# Reading a nanobody interface, one swap at a time

The surface this nanobody covers has two parts: a helical face with hydrophobic side chains set among polar ones, and neighboring strands that offer more hydrophobic contact and a lysine. It belongs to our target, a BFD-like [2Fe-2S]-binding domain-containing protein from a Candidatus Rokubacteria bacterium. Nothing here is measured at the bench; every structure and every effect on binding is a model's prediction.

The target sequence is: MSRTIDAEARRIPLVRIPGGPMPSRDAALIEDLLEGAPLCANCIVRGTGMQQRRLNEALPDLIGALRIASELGACGACLKQTVVHRLAPAA

The starting nanobody is: QVQLQESGGGLVQPGGSLRLSCAASGRTSGIFSWSWFRQAPGKEREFVAVAVFVLGLKFYADSVQGRFTVSRDDAKNTVYLQMNSLKPEDTAVYYCAIEEEEEDGPFYDYWGQGTQVTVSA

We number each chain sequentially, without an antibody numbering scheme. Every swap is made in the binder, on the running best, which at first is the starting design.

## F32N

F32N is expected to reduce affinity sharply. The binder's Phe32, in CDR1, rests against the target's helical Ala41 and Leu55. With asparagine there is no reliable pose, perhaps because a small polar amide covers this hydrophobic patch poorly.

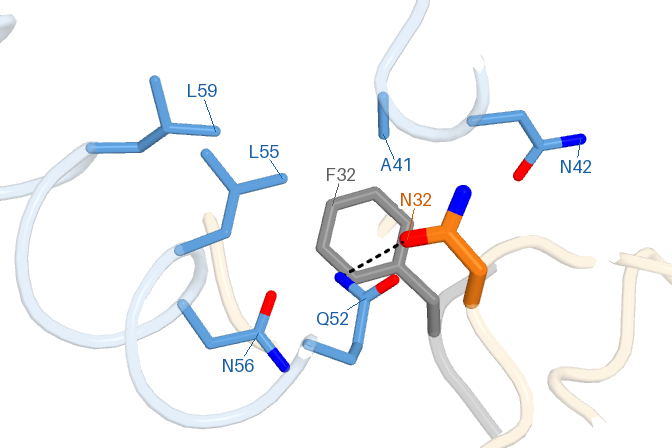
F32N near the target's Ala41, Gln52 and Leu55, with the old side chain gray, the new one orange and target residues blue. Each close-up shows one of several predicted models, with close polar atoms joined by dashes; the text counts only contacts that most of the models share.

## G30F

G30F is computed to be strongly unfavorable. Gly30, also in CDR1, makes a backbone hydrogen bond to the target's Gln52. Phenylalanine leaves the binding mode uncertain, and the loop may depend on glycine's small size or backbone freedom.

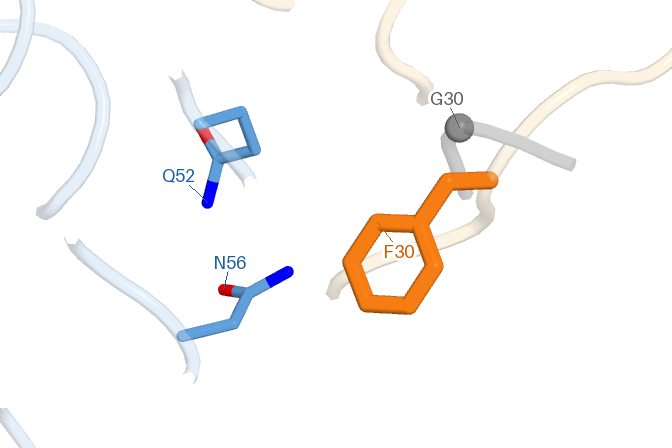
G30F beside the target's Gln52 and Asn56.

## F32D

For F32D, we expect a large reduction in affinity. Aspartate replaces the ring against the target's Ala41 and Leu55, and no dependable complex emerges. Burying a charge against nonpolar side chains is probably costly.

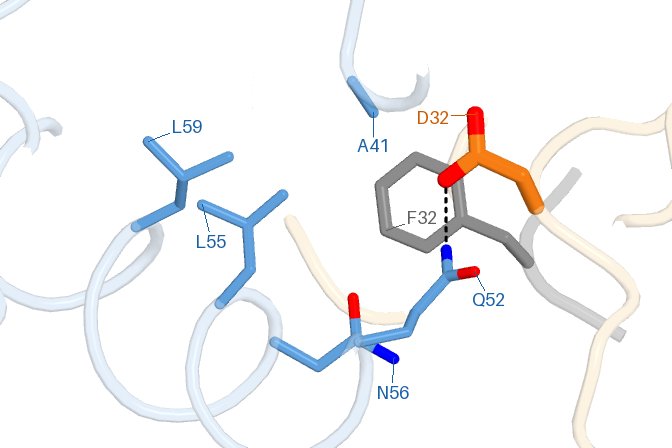
F32D near the target's Ala41, Gln52 and Leu55.

## G30S

G30S is computed to be unfavorable, though less so than G30F. The pose is again uncertain, so we cannot follow the hydrogen bond to the target's Gln52. Even a small side chain seems unwelcome here.

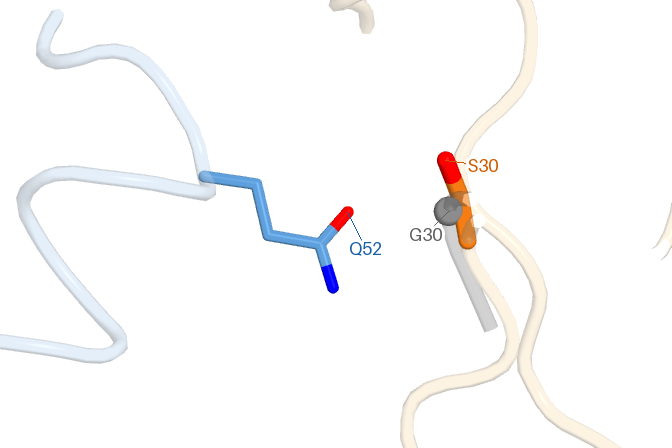
G30S beside the target's Gln52.

## L55V

With L55V, expected affinity falls steeply. The binder's own Leu55, in CDR2, nestles against the target's helical Leu59, Pro60 and Ile63. Valine yields no trustworthy pose; it is hydrophobic too, but may be too short to fill the space.

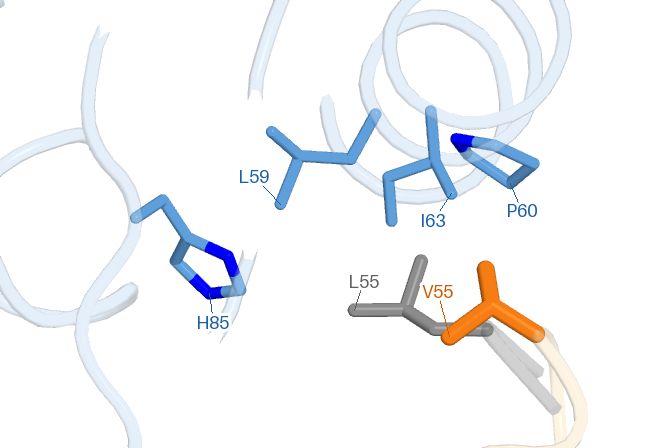
L55V, overlaid on the earlier design's pose, near the target's Leu59, Pro60 and Ile63.

## G105E

G105E is computed to be highly unfavorable. Gly105 in CDR3 only grazes the target's Val45, and the glutamate variant cannot be placed with confidence. So faint a contact explains little, which suggests that glycine matters for the loop's shape.

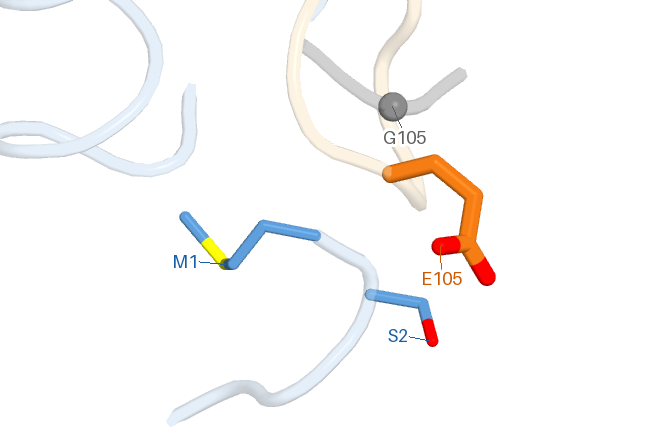
G105E, overlaid on the earlier design's pose, with the target's Met1 and Ser2.

## G105D

G105D is expected to reduce affinity, less severely than G105E. The light touch on the target's Val45 again gives way to an uncertain pose. Both swaps remove glycine and add negative charge, so either could be responsible.

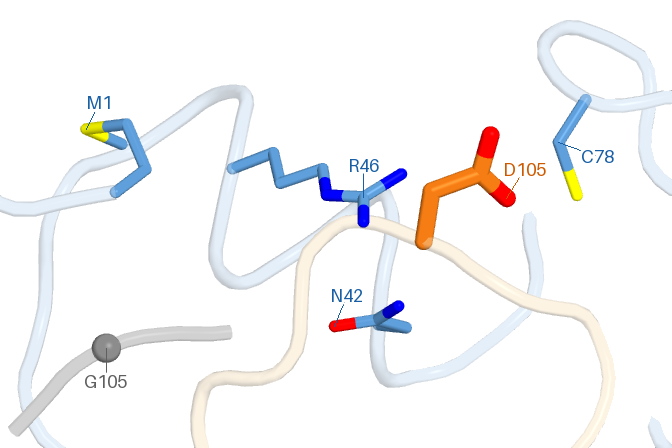
G105D, overlaid on the earlier design's pose, near the target's Asn42 and Arg46.

## L55Y

The computed effect of L55Y is unfavorable. Tyrosine replaces the leucine against the target's Leu59, Pro60 and Ile63, and no convincing pose results. With both a smaller and a larger residue faring worse, this patch appears to select for shape.

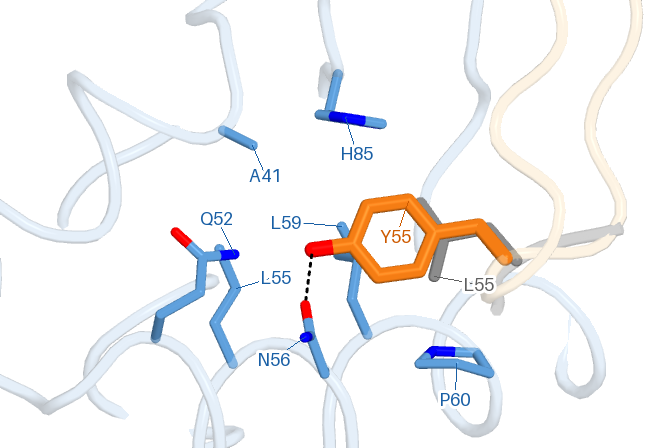
L55Y near the target's Leu59, Pro60 and His85.

## V50N

V50N is expected to reduce affinity greatly. Val50 in CDR2 meets the target's Val83, on a strand. Asparagine leaves the complex unsettled, plausibly because its amide gives up water without finding a polar partner.

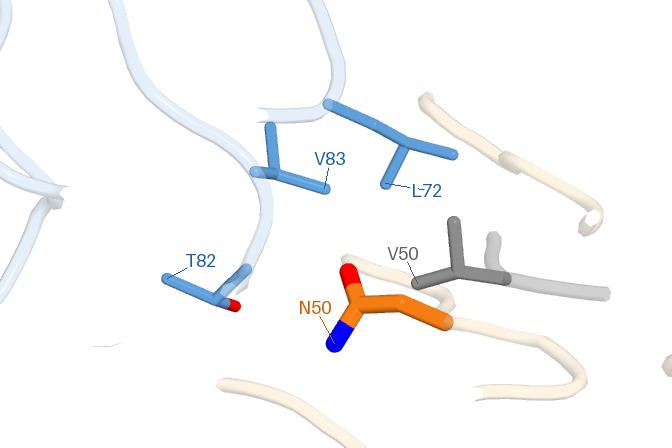
V50N near the target's Leu72, Thr82 and Val83.

## P106I

P106I is expected to enhance affinity. In CDR3, both proline and isoleucine lie against the target's Arg46, while the binder's Asp104 loses its contact with the target's Gln51. Isoleucine may suit the nonpolar stem of the arginine or relax the loop, though the contacts don't settle this. The variant becomes the running best.

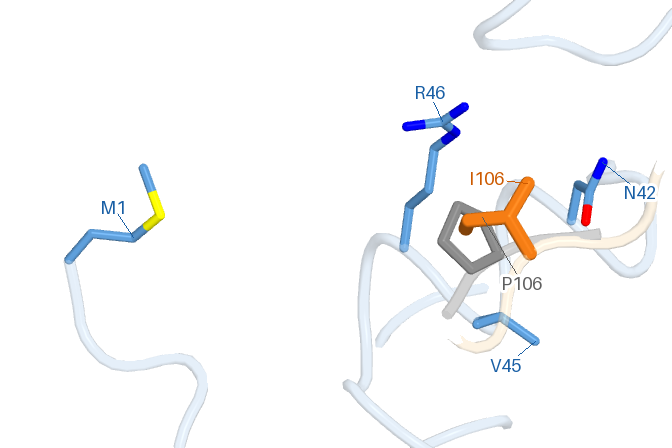
P106I beside the target's Asn42, Val45 and Arg46.

## E102D

E102D is computed to be very unfavorable. Glu102 in CDR3 has no lasting contact with the target, yet shortening it by one carbon leaves the pose in doubt. The contacts offer no explanation.

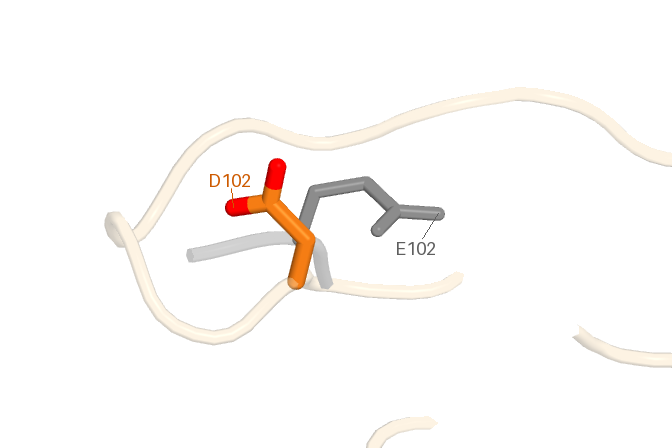
E102D, overlaid on the earlier design's pose, with no target residue close enough to show.

## F32W

F32W is computed to be favorable. Tryptophan keeps phenylalanine's contacts with the target's Ala41 and Leu55 and extends to Gln52 and Leu59. Elsewhere, the binder's Gly30 loses its hydrogen bond to Gln52, and its Phe59 leaves the target's Ser70. The broader ring probably covers more of the hydrophobic patch, which also fits the losses with asparagine and aspartate. We carry Trp32 forward alongside Ile106.

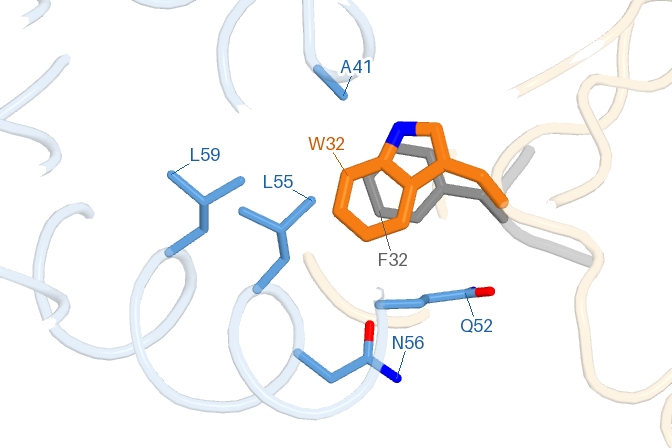
F32W against the target's Ala41, Gln52, Leu55 and Leu59.

## L57M

We expect L57M to reduce affinity. Leu57 in CDR2 sits against the target's Ser70, on a strand. Methionine keeps that contact and reaches the target's Ile63, but the binder's Trp32 slips off Gln52. The extra reach may come at the expense of fit elsewhere.

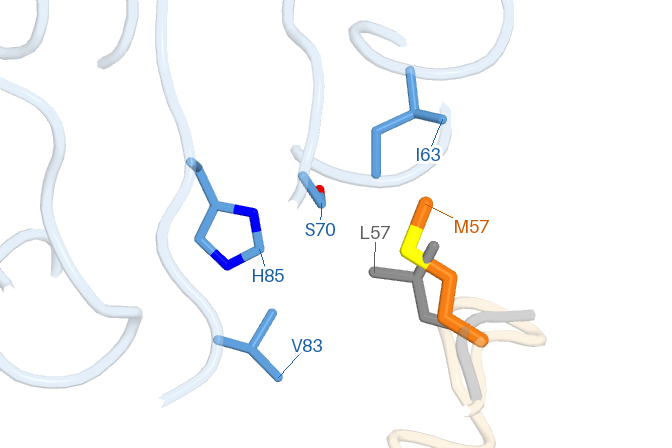
L57M near the target's Ile63 and Ser70.

## F107L

F107L is computed to be unfavorable. In the running best, Phe107 of CDR3 contacts the target's Ala41, Asn42 and Leu55, with a backbone hydrogen bond to Asn42. Leucine retains only the interactions with Asn42. The binder's Trp32 also loses the target's Gln52 and Leu55, and its Leu57 loses Ser70, suggesting that the ring helps seat the wider interface.

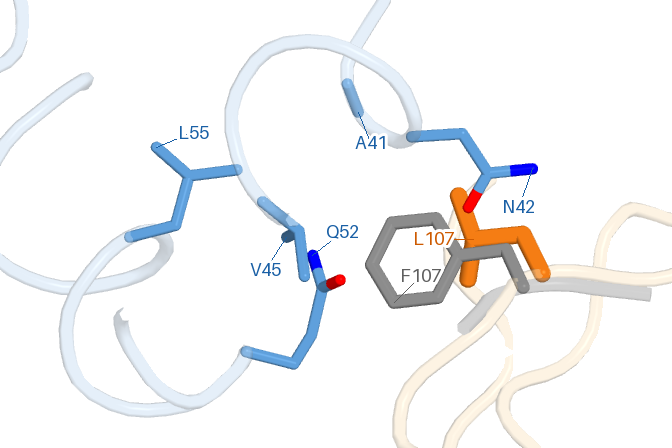
F107L near the target's Ala41, Asn42 and Leu55.

## E99L

E99L leaves expected affinity about the same. Glu99 in CDR3 forms a salt bridge with the target's Lys80, which leucine merely brushes. The binder's Asp109 also pairs with that lysine and may make the loss tolerable. We keep glutamate.

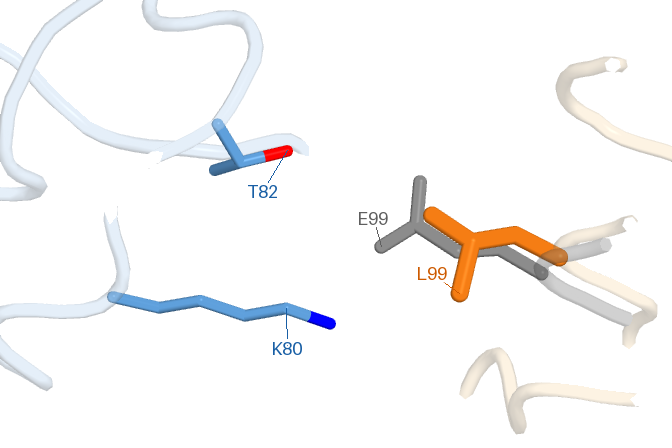
E99L beside the target's Lys80 and Thr82.

## L57V

L57V is computed to be roughly neutral. Valine largely withdraws from the target's Ser70, while the binder's Phe59 regains contact there, possibly compensating. The running best keeps leucine.

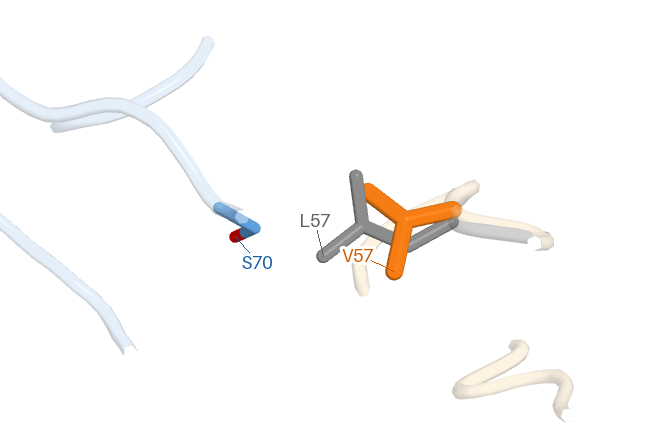
L57V near the target's Ser70, with the old binder overlaid on the new pose.

## F107I

A large reduction in affinity is expected from F107I. Isoleucine keeps the target's Ala41 and Asn42, backbone hydrogen bond included, and trades Leu55 for Val45. The binder's Gly30 regains its bond to Gln52, while its Leu57 leaves Ser70. Neither aliphatic residue seems to substitute for a flat ring, but the contacts don't explain why isoleucine fares worse than leucine.

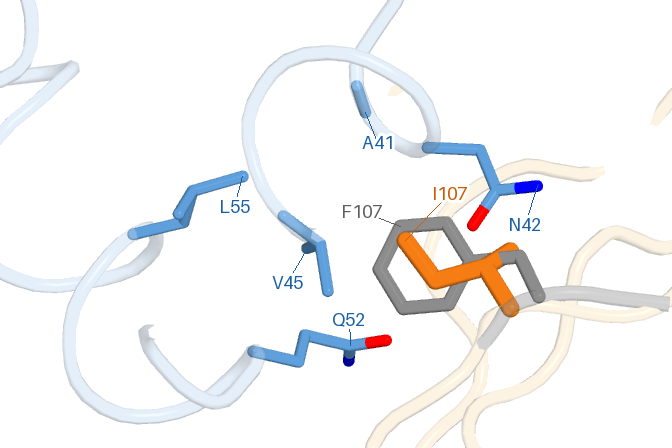
F107I near the target's Ala41, Asn42, Val45 and Leu55.

## E100R

E100R is expected to enhance affinity. Neither glutamate nor arginine makes a persistent target contact from this CDR3 position. Elsewhere, the binder's Gly30 recovers its hydrogen bond to the target's Gln52, and its Phe59 returns to Ser70. The benefit is probably indirect, perhaps from easing repulsion within a very acidic loop. Arg100 joins the running best.

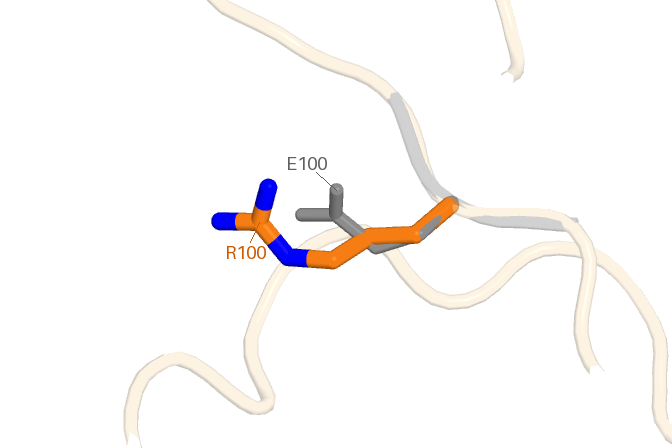
E100R, with no target residue close enough to show.

## G30P

G30P is computed to be unfavorable. Proline still touches the target's Gln52, but glycine's backbone hydrogen bond is gone, and the binder's Phe59 leaves Ser70. Proline has no backbone NH and restricts the chain. Together with serine and phenylalanine, it suggests that this loop needs glycine's freedom.

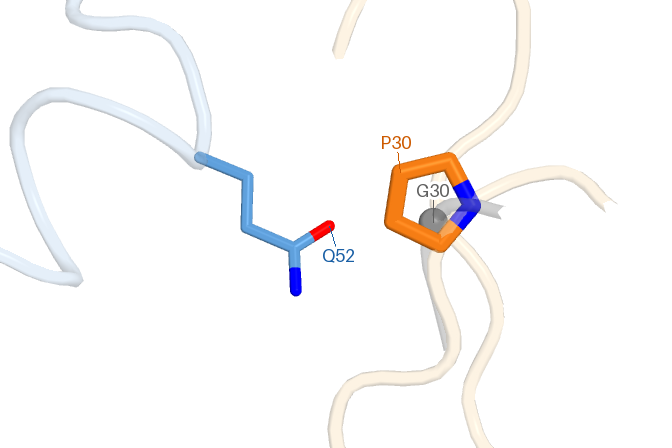
G30P beside the target's Gln52.

## P106I, F32W and E100R together

The best design overall carries these three swaps. It is computed to be far more favorable than the start, with a confidently predicted interface.

Its sequence is: QVQLQESGGGLVQPGGSLRLSCAASGRTSGIWSWSWFRQAPGKEREFVAVAVFVLGLKFYADSVQGRFTVSRDDAKNTVYLQMNSLKPEDTAVYYCAIEREEEDGIFYDYWGQGTQVTVSA

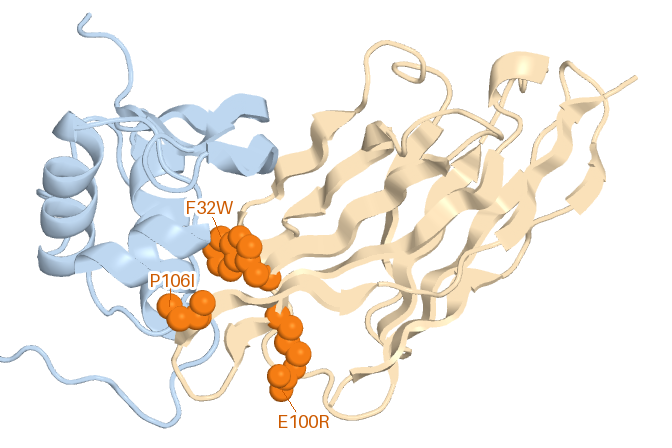
The final complex, with the target pale blue, the binder pale orange and the side chains that differ from the start as orange spheres.

## What this target wants

On the helical face, the predictions favor a large aromatic at binder position 32, with tryptophan spanning the target's Ala41, Gln52, Leu55 and Leu59. They favor phenylalanine at 107, against the target's Ala41, Asn42, Val45 and Gln52, and leucine at 55, against its Leu59, Pro60 and Ile63. Isoleucine is preferred to proline at 106, beside the target's Arg46, and glycine at 30 keeps the backbone bond to Gln52.

On the strands, the predictions favor valine over asparagine at binder position 50, facing the target's Val83. The binder's Phe47 and Phe59, never varied, cover the target's Leu72. Position 57 accepts leucine or valine, and the salt bridge from Glu99 appears dispensable with Asp109 present. Away from direct contact, arginine is favored at 100 and glutamate at 102.

The predictions argue against small polar residues on the hydrophobic patches, aliphatic replacements for Phe107, resizing the binder's Leu55, methionine at 57, and giving up glycine at 30 or, at least for an acidic residue, at 105.